Substitutions in a minibinder against a Bacteroidota single-stranded DNA-binding protein

The target was a single-stranded DNA-binding protein from Bacteroidota: MKIAVEKGQDKAFLPDGRHTVTITHIDEGTSEYKGVPFFAARFENEDGFVNQRFYLSPGGMPIIIALCEAVGIEPKEGQDIDTKQLIGKEVSVEVGDYTYNNPEDGNERTLKQASNFESPVD

The starting design was a minibinder of 92 residues: SITDKTIAKKLNEALANDPDLKGFKAEIAVENGNNGDDPDWLALNIYVKRKGSKTILFEVDVEIGVDPTDTDEQILQKLADKFIEKLKKKAQ

Predicted structure:
């Protein structure tokens, strides 16, 4: 069996906590299961990296707006956001656990996320 | 419950049970798909490396639906099945 080797990556995942990072890459796509457009950002610094998708949906738009404001881009109603403008921007991000509850069956899921985007702190 | 650890265990068991994939190890990168706490699906970013190596060969994005009647094991099996399917597409 042949395996196509993609670009190797030797950085570790960021540990839990708050980090000042740079957005180094943006990919765009559509959710396979939900069919919702998204972009994915890579946040990294010397200590490591984390990836996060941002969905263009009613639940996702406030998160996208918060990211834009944190990097110094002021989103305006009726204006398109060019996600390429995010590349090179610094941002403070929190990496940590988020617990999901399914109220219909009581199942819990605890997965790491990048969240709580803020302007970098001096 | 479903955690990064139980998912990683399940994915690595699936790799070990496949004769074409048993030389690989999976690590969960970050959950990718939280749009306002929608509980009816999961989206994961998974990194694949050779056992004993630090080099990530590629990443696999996995998405599954979560039904109200799914048990934890059913959810884990859905994740593993989709992961193996997508990994084999990349390994062609």
């Amino acid at each position: 069996m042949k395996i196509a080797v993609e670009k190797g990556q030797d950085k570790a995942f960021l540990p839990d906590g708050r980090h000042t990072v740079t957005i180094t890459h943006i990919d765009e796509g559509t959710s396979e299961y939900k069919g919702v457009p998204f972009f994915a950002a890579r946040f990294e610094n010397e200590d490591g990296f984390v990836n996060q998708r941002f969905y263009l949906s009613p639940g996702g738009m406030p998160i996208i707006i918060a990211l834009c404001e944190a990097v110094g881009i002021e989103p305006k109603e009726g204006q398109d956001i060019d996600t390429k403008q995010l590349i090179g921007k610094e941002v403070s991000v929190e990496v940590g656990d988020y617990t999901y509850n399914n109220p219909e069956d009581g199942n819990e899921r605890t997965l790491k996320q990048a969240s709580n985007f803020e302007s970098p702190v001096d | 419950s479903i955690t990064d650890k139980t998912i990683a265990k399940k994915l690595n068991e699936a790799l070990a049970n496949d004769p074409d994939l048993k030389g690989f190890k999976a690590e969960i990168a970050v959950e990718n798909g939280n749009n306002g706490d929608d509980p009816d699906w999961l989206a994961l970013n998974i990194y694949v490396k050779r056992k004993g190596s630090k080099t990530i060969l590629f990443e696999v994005d996995v998405e599954i639906g979560v039904d109200p009647t799914d048990t934890d094991e059913q959810i884990l099996q859905k994740l593993a099945d989709k992961f193996i399917e997508k990994l084999k597409k990349k390994a062609q």

The site lay mostly on the target's strands and loops. Target residues Ser31 to Lys34, with Arg53 and Tyr55, formed a charged and aromatic patch that met binder Trp41, Glu63 and their neighbours. Target Phe13 and Phe49 offered a hydrophobic surface to binder Tyr47, while the target stretch from Glu108 to Gln113 made backbone hydrogen bonds with the binder's N-terminal loop and first strand.

Nothing was measured in a laboratory: the structures and the effects of the substitutions were all computed predictions. Each variant was made from the best design so far and compared with it.

1. For p.Lys82Arg, binding was expected to hold about level. Lys82, in the binder's second helix, had no steady contact with the target, whereas arginine formed a salt bridge with target Glu32. That glutamate already had a partner in binder Lys86, and in the variant it also lay close to the like charge of binder Glu63, so the new pairing may have added little on balance. The substitution was not kept.

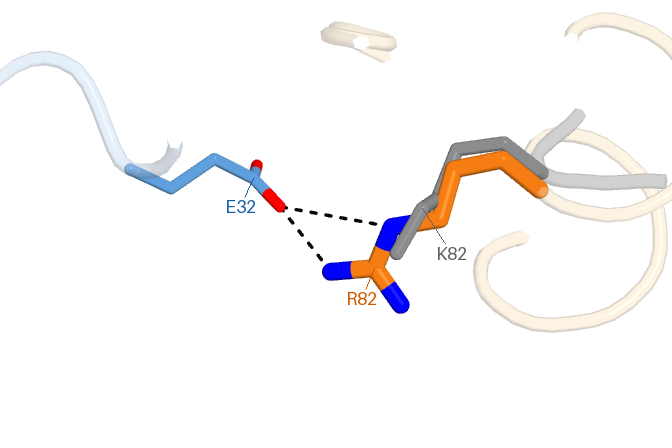
Binder p.Lys82Arg beside target Glu32, with the old side chain in gray, the new one in orange and the target in blue. Each close-up shows one of several predicted models, with close polar atoms joined by dashes; the text goes by what most predictions agree on, which may be fewer bonds.

2. The p.Asp37Glu/p.Asp61Glu variant was predicted to be beneficial. Both substitutions lengthened an acidic side chain by one methylene. In a binder loop, Asp37 had no steady contact, and Glu37 only grazed target Tyr98, Tyr100 and Asn101. On the third strand, Glu61 kept the salt bridge that Asp61 had made with target Arg53. Elsewhere, hydrogen bonds involving backbone atoms appeared between binder Glu31 and target Gln52, and between binder Asn32 and target Arg53 and Tyr55. The longer side chains may have let the first strand settle more closely, but neither substitution was tried alone, so neither could be given the credit. Both were carried forward.

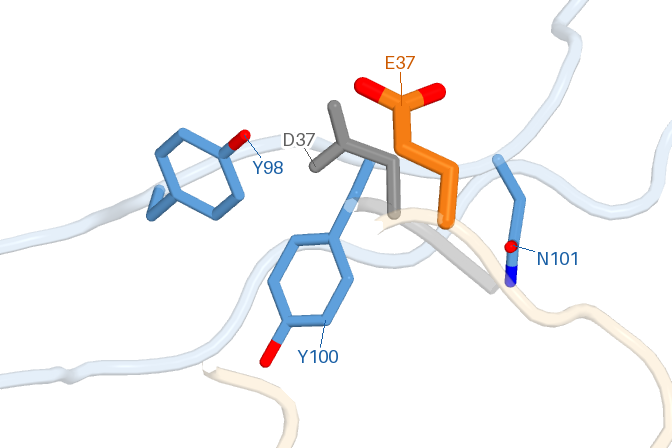
Binder p.Asp37Glu with target Tyr98, Tyr100 and Asn101.

3. In the binder's first strand, p.Ala29Arg was expected to raise affinity for the target. In the best design so far, Ala29 only brushed target Lys112, whereas arginine lay against target Phe13. Arginine's long aliphatic stem and flat, charged head both suit an aromatic ring, which probably helped. The strand's other contacts shifted too: binder Glu31 traded target Gln52, Leu111 and Lys112 for a hydrogen bond to the Asn51 backbone, and binder Asn32 picked up target Tyr100 and Leu111. Arg29 was carried forward.

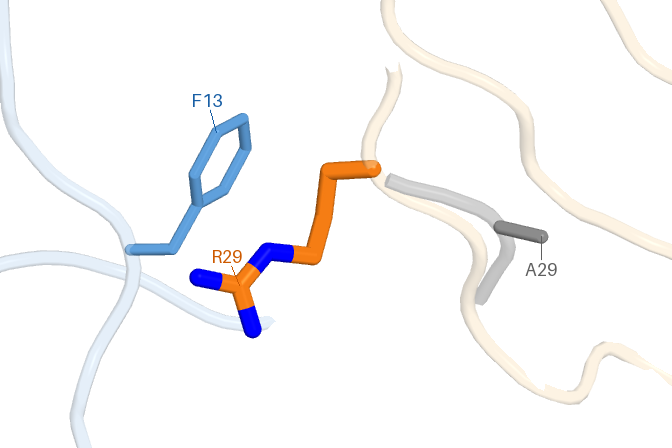
Binder p.Ala29Arg beside target Phe13, with the old binder laid onto the new pose.

4. With p.Gly33Asn, predicted binding stayed about the same. Gly33, in the loop after the binder's first strand, hydrogen-bonded through its backbone to target Tyr55. Asparagine kept that bond, rested against target Arg53 and hydrogen-bonded to its backbone. Meanwhile, binder Asn32 lost its bond to target Tyr100, and binder Leu42 came away from target Arg109. There appeared to be room for a side chain here, but little net benefit from a neutral amide. Glycine was retained.

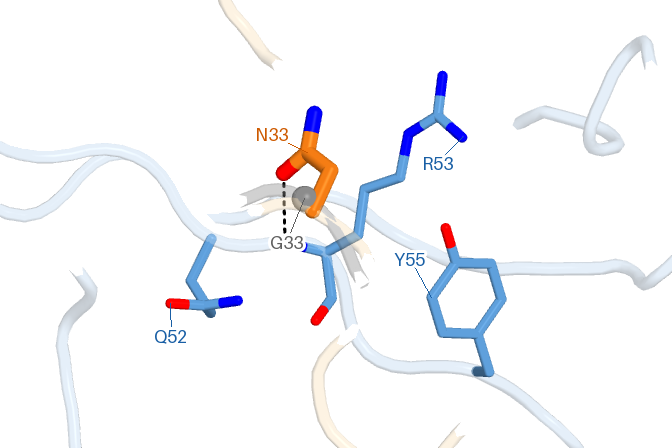
Binder p.Gly33Asn with target Gln52, Arg53 and Tyr55.

5. The computed verdict on p.Trp41Glu was detrimental. Trp41, on the binder's second strand, spread its indole ring across target Ser31, Tyr33, Lys34 and Tyr55. Glutamate reached only Tyr33. A small, charged side chain probably could not replace a broad ring against the tyrosines and the lysine's hydrocarbon stem, and a new salt bridge from binder Asp38 to target Lys34 did not make up the difference. Tryptophan stayed.

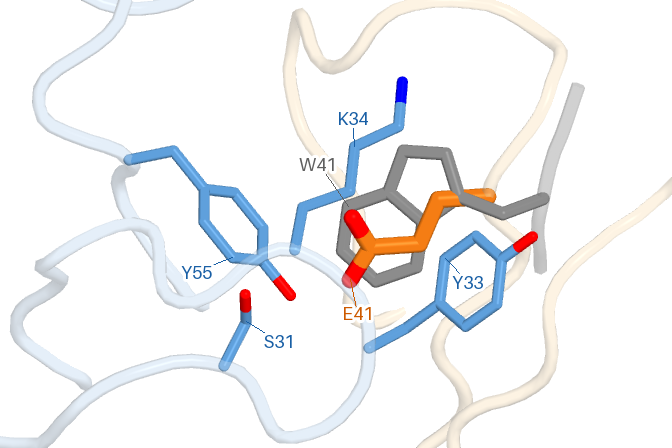
Binder p.Trp41Glu with target Ser31, Tyr33, Lys34 and Tyr55.

6. The substitution p.Asn32Leu was expected to lower affinity for the target. Asn32, on the binder's first strand, hydrogen-bonded to target Tyr100 and Gln113, leaned on Leu111, and used its backbone to bond with Gln52 and Lys112. Leucine made only glancing contact with target Gln52, Arg53 and Gln113, and neighbouring binder Gly33 lost its bond to target Tyr55. Leucine is roughly similar in shape but has no amide, which suggested that polar groups helped to seat this strand. The variant was dropped.

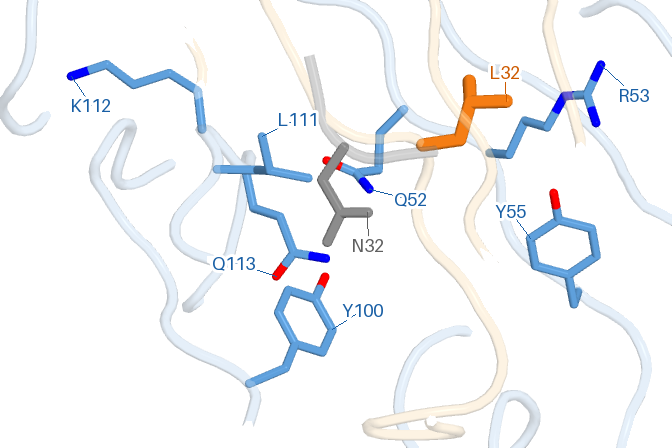
Binder p.Asn32Leu among target Gln52, Arg53, Tyr55, Tyr100, Leu111, Lys112 and Gln113.

7. For p.Val66Phe, binding was predicted to fall. Val66, in a binder loop, just reached target Arg109, and phenylalanine made fuller contact with it. However, binder Leu42 lost its own contact with that arginine, and binder Asn32 and Asn35 lost hydrogen bonds to target Tyr100 and Gln113, respectively. The larger ring may have gained its contact by displacing others. Valine was kept.

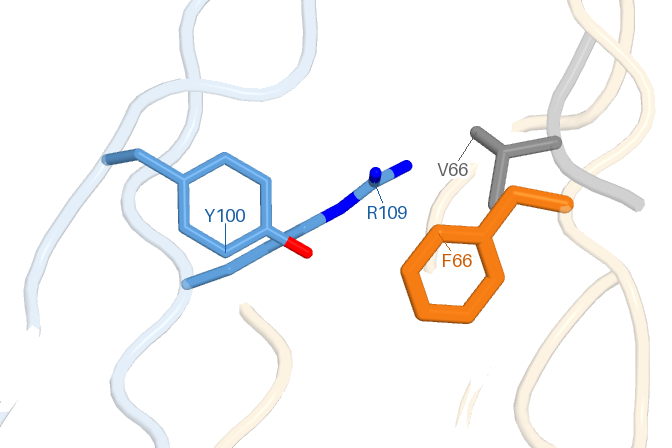
Binder p.Val66Phe with target Tyr100 and Arg109.

8. The p.Glu63Pro variant was predicted to be severely detrimental. Glu63, on the binder's third strand, nestled against target Ser31, Glu32 and Tyr33, hydrogen-bonded to the backbone of the latter two, and formed a salt bridge with target Arg53. The variant could not be placed on the target with confidence, so its contacts were unknown. Proline removed the carboxylate and also tends to disrupt strands, and this variant alone could not separate those effects. It was discarded.

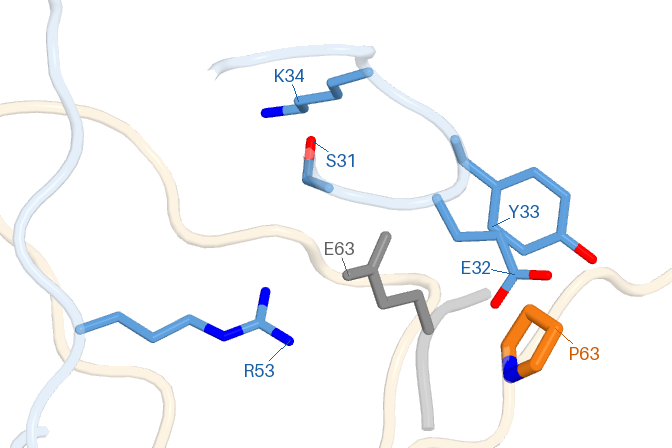
Binder p.Glu63Pro with target Ser31, Glu32, Tyr33, Lys34 and Arg53.

9. At the same binder position, p.Glu63Met was expected to lower affinity greatly. Again no reliable arrangement of the complex emerged. Methionine sits well in strands and has a reach similar to glutamate's, but it cannot pair with the charge of target Arg53 and is a poor hydrogen-bond acceptor. This pointed to the missing carboxylate, more than strand disruption, as the likely common cause. Glu63 remained.

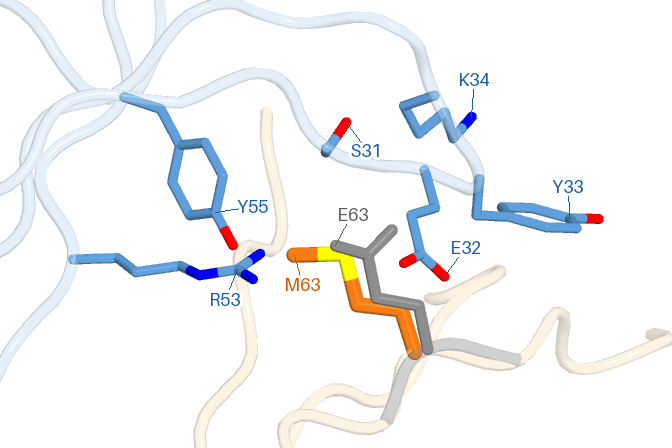
Binder p.Glu63Met, laid onto the earlier design's pose, with target Ser31 to Lys34, Arg53 and Tyr55.

10. With p.Lys49Phe, modelled binding fell. Lys49, on the binder's second strand, only skimmed target Phe13, and phenylalanine packed against it, as did binder Glu27. Yet binder Asn32 lost its contact with target Leu111 and its hydrogen bonds to Lys112 and Gln113. The aromatic pairing was locally reasonable, but it may have shifted the first strand away from more valuable partners. Lysine was retained.

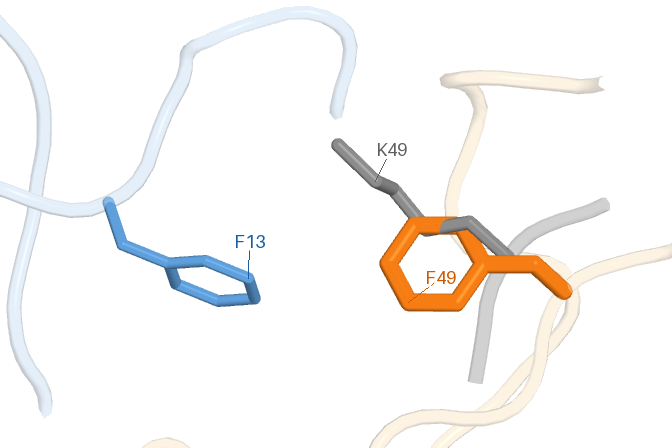
Binder p.Lys49Phe beside target Phe13.

11. The p.Ile2Thr variant was computed to be detrimental. Ile2, in the binder's N-terminal loop, paired its backbone with those of target Glu108 and Thr110 and lay against Arg109. Threonine kept all of these contacts. Farther away, binder Arg29 gained a hydrogen bond to the backbone of target Leu14, and binder Thr55 lost one to target Asp10. The contacts did not clearly explain the result, although a smaller, more polar side chain might cover the arginine's stem less well. Isoleucine stayed.

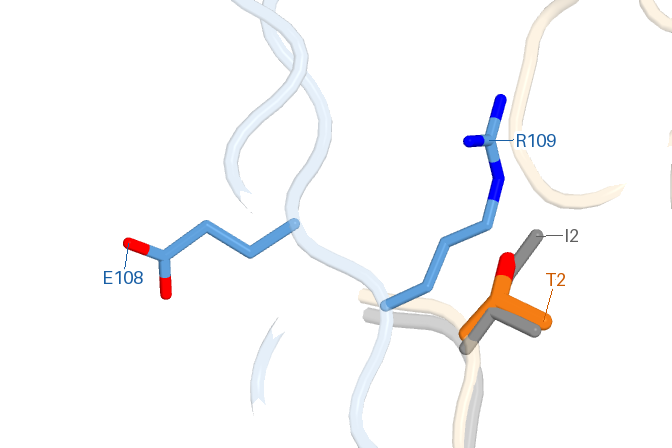
Binder p.Ile2Thr with target Glu108 and Arg109.

12. Together, p.Asp4Ser/p.Asn32Leu were expected to lower affinity for the target. Asp4, in the binder's first helix, sat near the like charge of target Asp97. Serine removed that pairing and hydrogen-bonded to the backbone of target Thr110 and Lys112. Binder Leu32 this time packed among target Tyr98, Tyr100, Leu111 and Gln113 and kept the backbone bond to Lys112, though it lacked asparagine's side-chain hydrogen bonds. Binder Ile2 also lost its backbone bond to target Glu108. Leucine had been unfavorable alone, and serine did not rescue it, but serine's own effect was not isolated. Neither was kept.

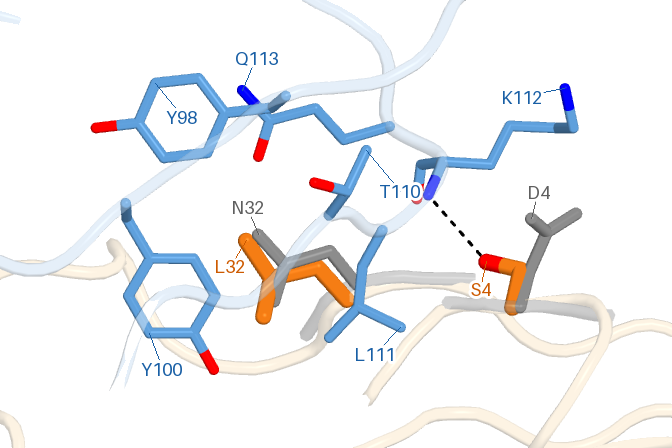
Binder p.Asp4Ser/p.Asn32Leu with target Tyr98, Tyr100 and Thr110 to Gln113.

13. For p.Glu63Asn, binding was expected to fall sharply. The predicted complex was too uncertain for its contacts to be read. Asparagine can form hydrogen bonds, but it is shorter than glutamate and uncharged, so it probably could not engage both the backbone of target Glu32 and Tyr33 and the side chain of target Arg53. Polarity alone seemed insufficient at this position, and glutamate was retained.

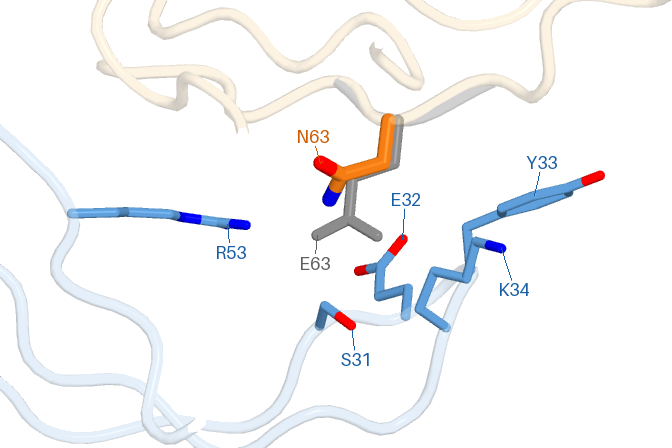
Binder p.Glu63Asn, laid onto the earlier design's pose, with target Ser31 to Lys34 and Arg53.

14. The prediction for p.Asp4Tyr was strongly detrimental. Tyrosine removed the negative charge near target Asp97, made a backbone hydrogen bond with target Thr110, and lay against Leu111 and Lys112. Elsewhere, binder Asn32, Asn35 and Thr55 lost hydrogen bonds to target Tyr100, Gln113 and Asp10, respectively. The bulky ring may have altered how the binder sat, but the contacts did not account for so large a loss. Asp4 was kept despite its apparently awkward charge.

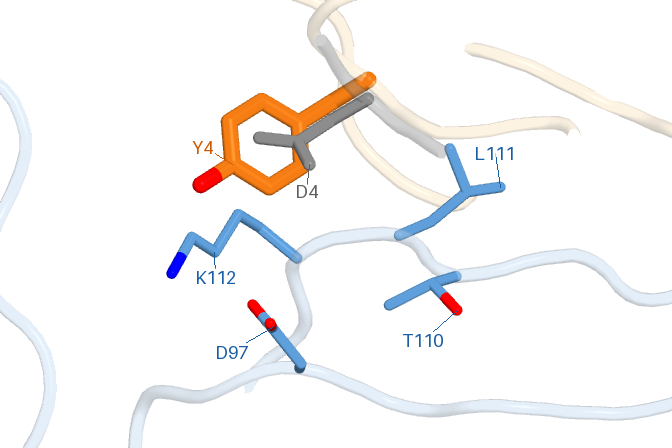
Binder p.Asp4Tyr with target Asp97, Thr110, Leu111 and Lys112.

15. In the binder's third strand, p.Ile64Leu was expected to reduce affinity by a large margin. Ile64 only grazed target Tyr33, and leucine had no steady target contact, so direct contacts offered little explanation. On the first strand, binder Glu31 lost its hydrogen bond to the target Asn51 backbone, and binder Asn32 lost those to target Tyr100 and Lys112. Isoleucine branches at its beta carbon and favors strands, so moving the branch may have disturbed the binder's own packing. The variant was set aside.

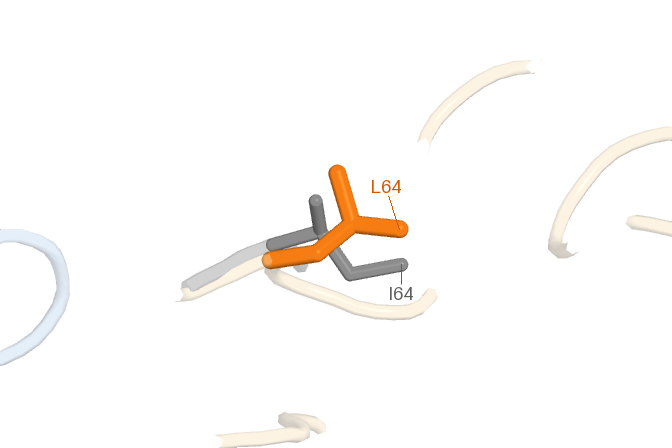
Binder p.Ile64Leu, with no target residue close enough to be drawn.

16. For p.Gly33Glu, binding was predicted to rise. Glutamate kept glycine's backbone hydrogen bond to target Tyr55, lay along target Arg53 and formed a salt bridge with it. Binder Asn35 exchanged its bond to target Gln113 for one to the Arg53 backbone. As with p.Gly33Asn, binder Ser1 and Pro39 gained contact with target Glu108 and Tyr100, respectively, while binder Asn32 lost its bond to Tyr100. Since asparagine had also touched Arg53 without a predicted benefit, the negative charge was the likeliest reason for the gain. Glu33 was kept.

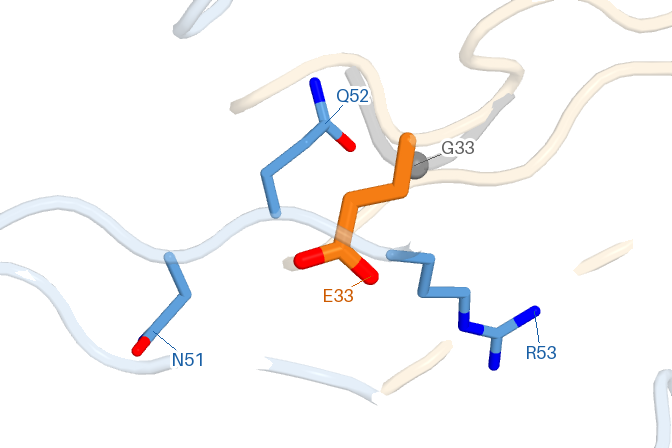
Binder p.Gly33Glu with target Asn51, Gln52 and Arg53.

The best design overall carried p.Ala29Arg/p.Gly33Glu/p.Asp37Glu/p.Asp61Glu. It was predicted to bind far better than the starting design, and its interface was modelled with confidence. Its sequence was: SITDKTIAKKLNEALANDPDLKGFKAEIRVENENNGEDPDWLALNIYVKRKGSKTILFEVEVEIGVDPTDTDEQILQKLADKFIEKLKKKAQ

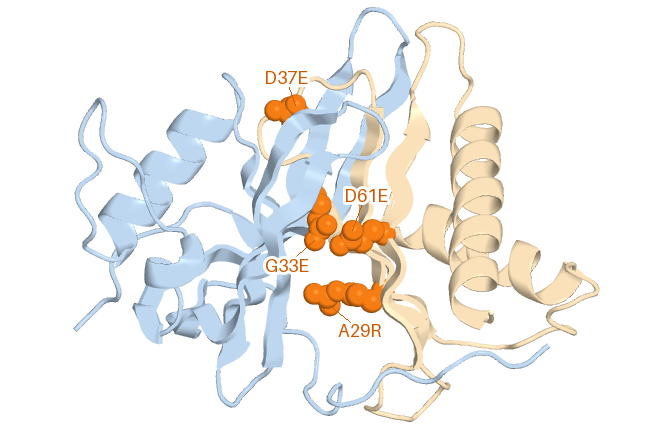
The whole final complex, with the target in pale blue, the binder in pale orange and the side chains that differ from the start as orange spheres.

Above all, the predictions favored acidic side chains around target Arg53, which formed salt bridges with binder Glu33, Glu61 and Glu63 in the final design. Glu63 also held the target backbone at Glu32 and Tyr33, and none of its replacements was tolerated. Beside it, they favored a broad aromatic ring at binder position 41, against target Tyr33, Lys34 and Tyr55. Glutamates at binder positions 37 and 61 were supported only as a pair, with Glu37 finally resting on target Tyr55 and hydrogen-bonding to Ser57.

Across the rest of the site, the predictions favored arginine at binder position 29 against target Phe13, a hydrogen-bonding asparagine at binder position 32 beside target Lys112 and Gln113, and hydrophobic isoleucine at binder position 2 against target Arg109. They also favored keeping binder Ile64, although it scarcely met the target. They argued against removing the carboxylate of Glu63, the ring of Trp41 or the amide of Asn32, and against the aromatic substitutions at binder positions 4, 49 and 66, each of which gained local packing while hydrogen bonds were lost elsewhere in the interface.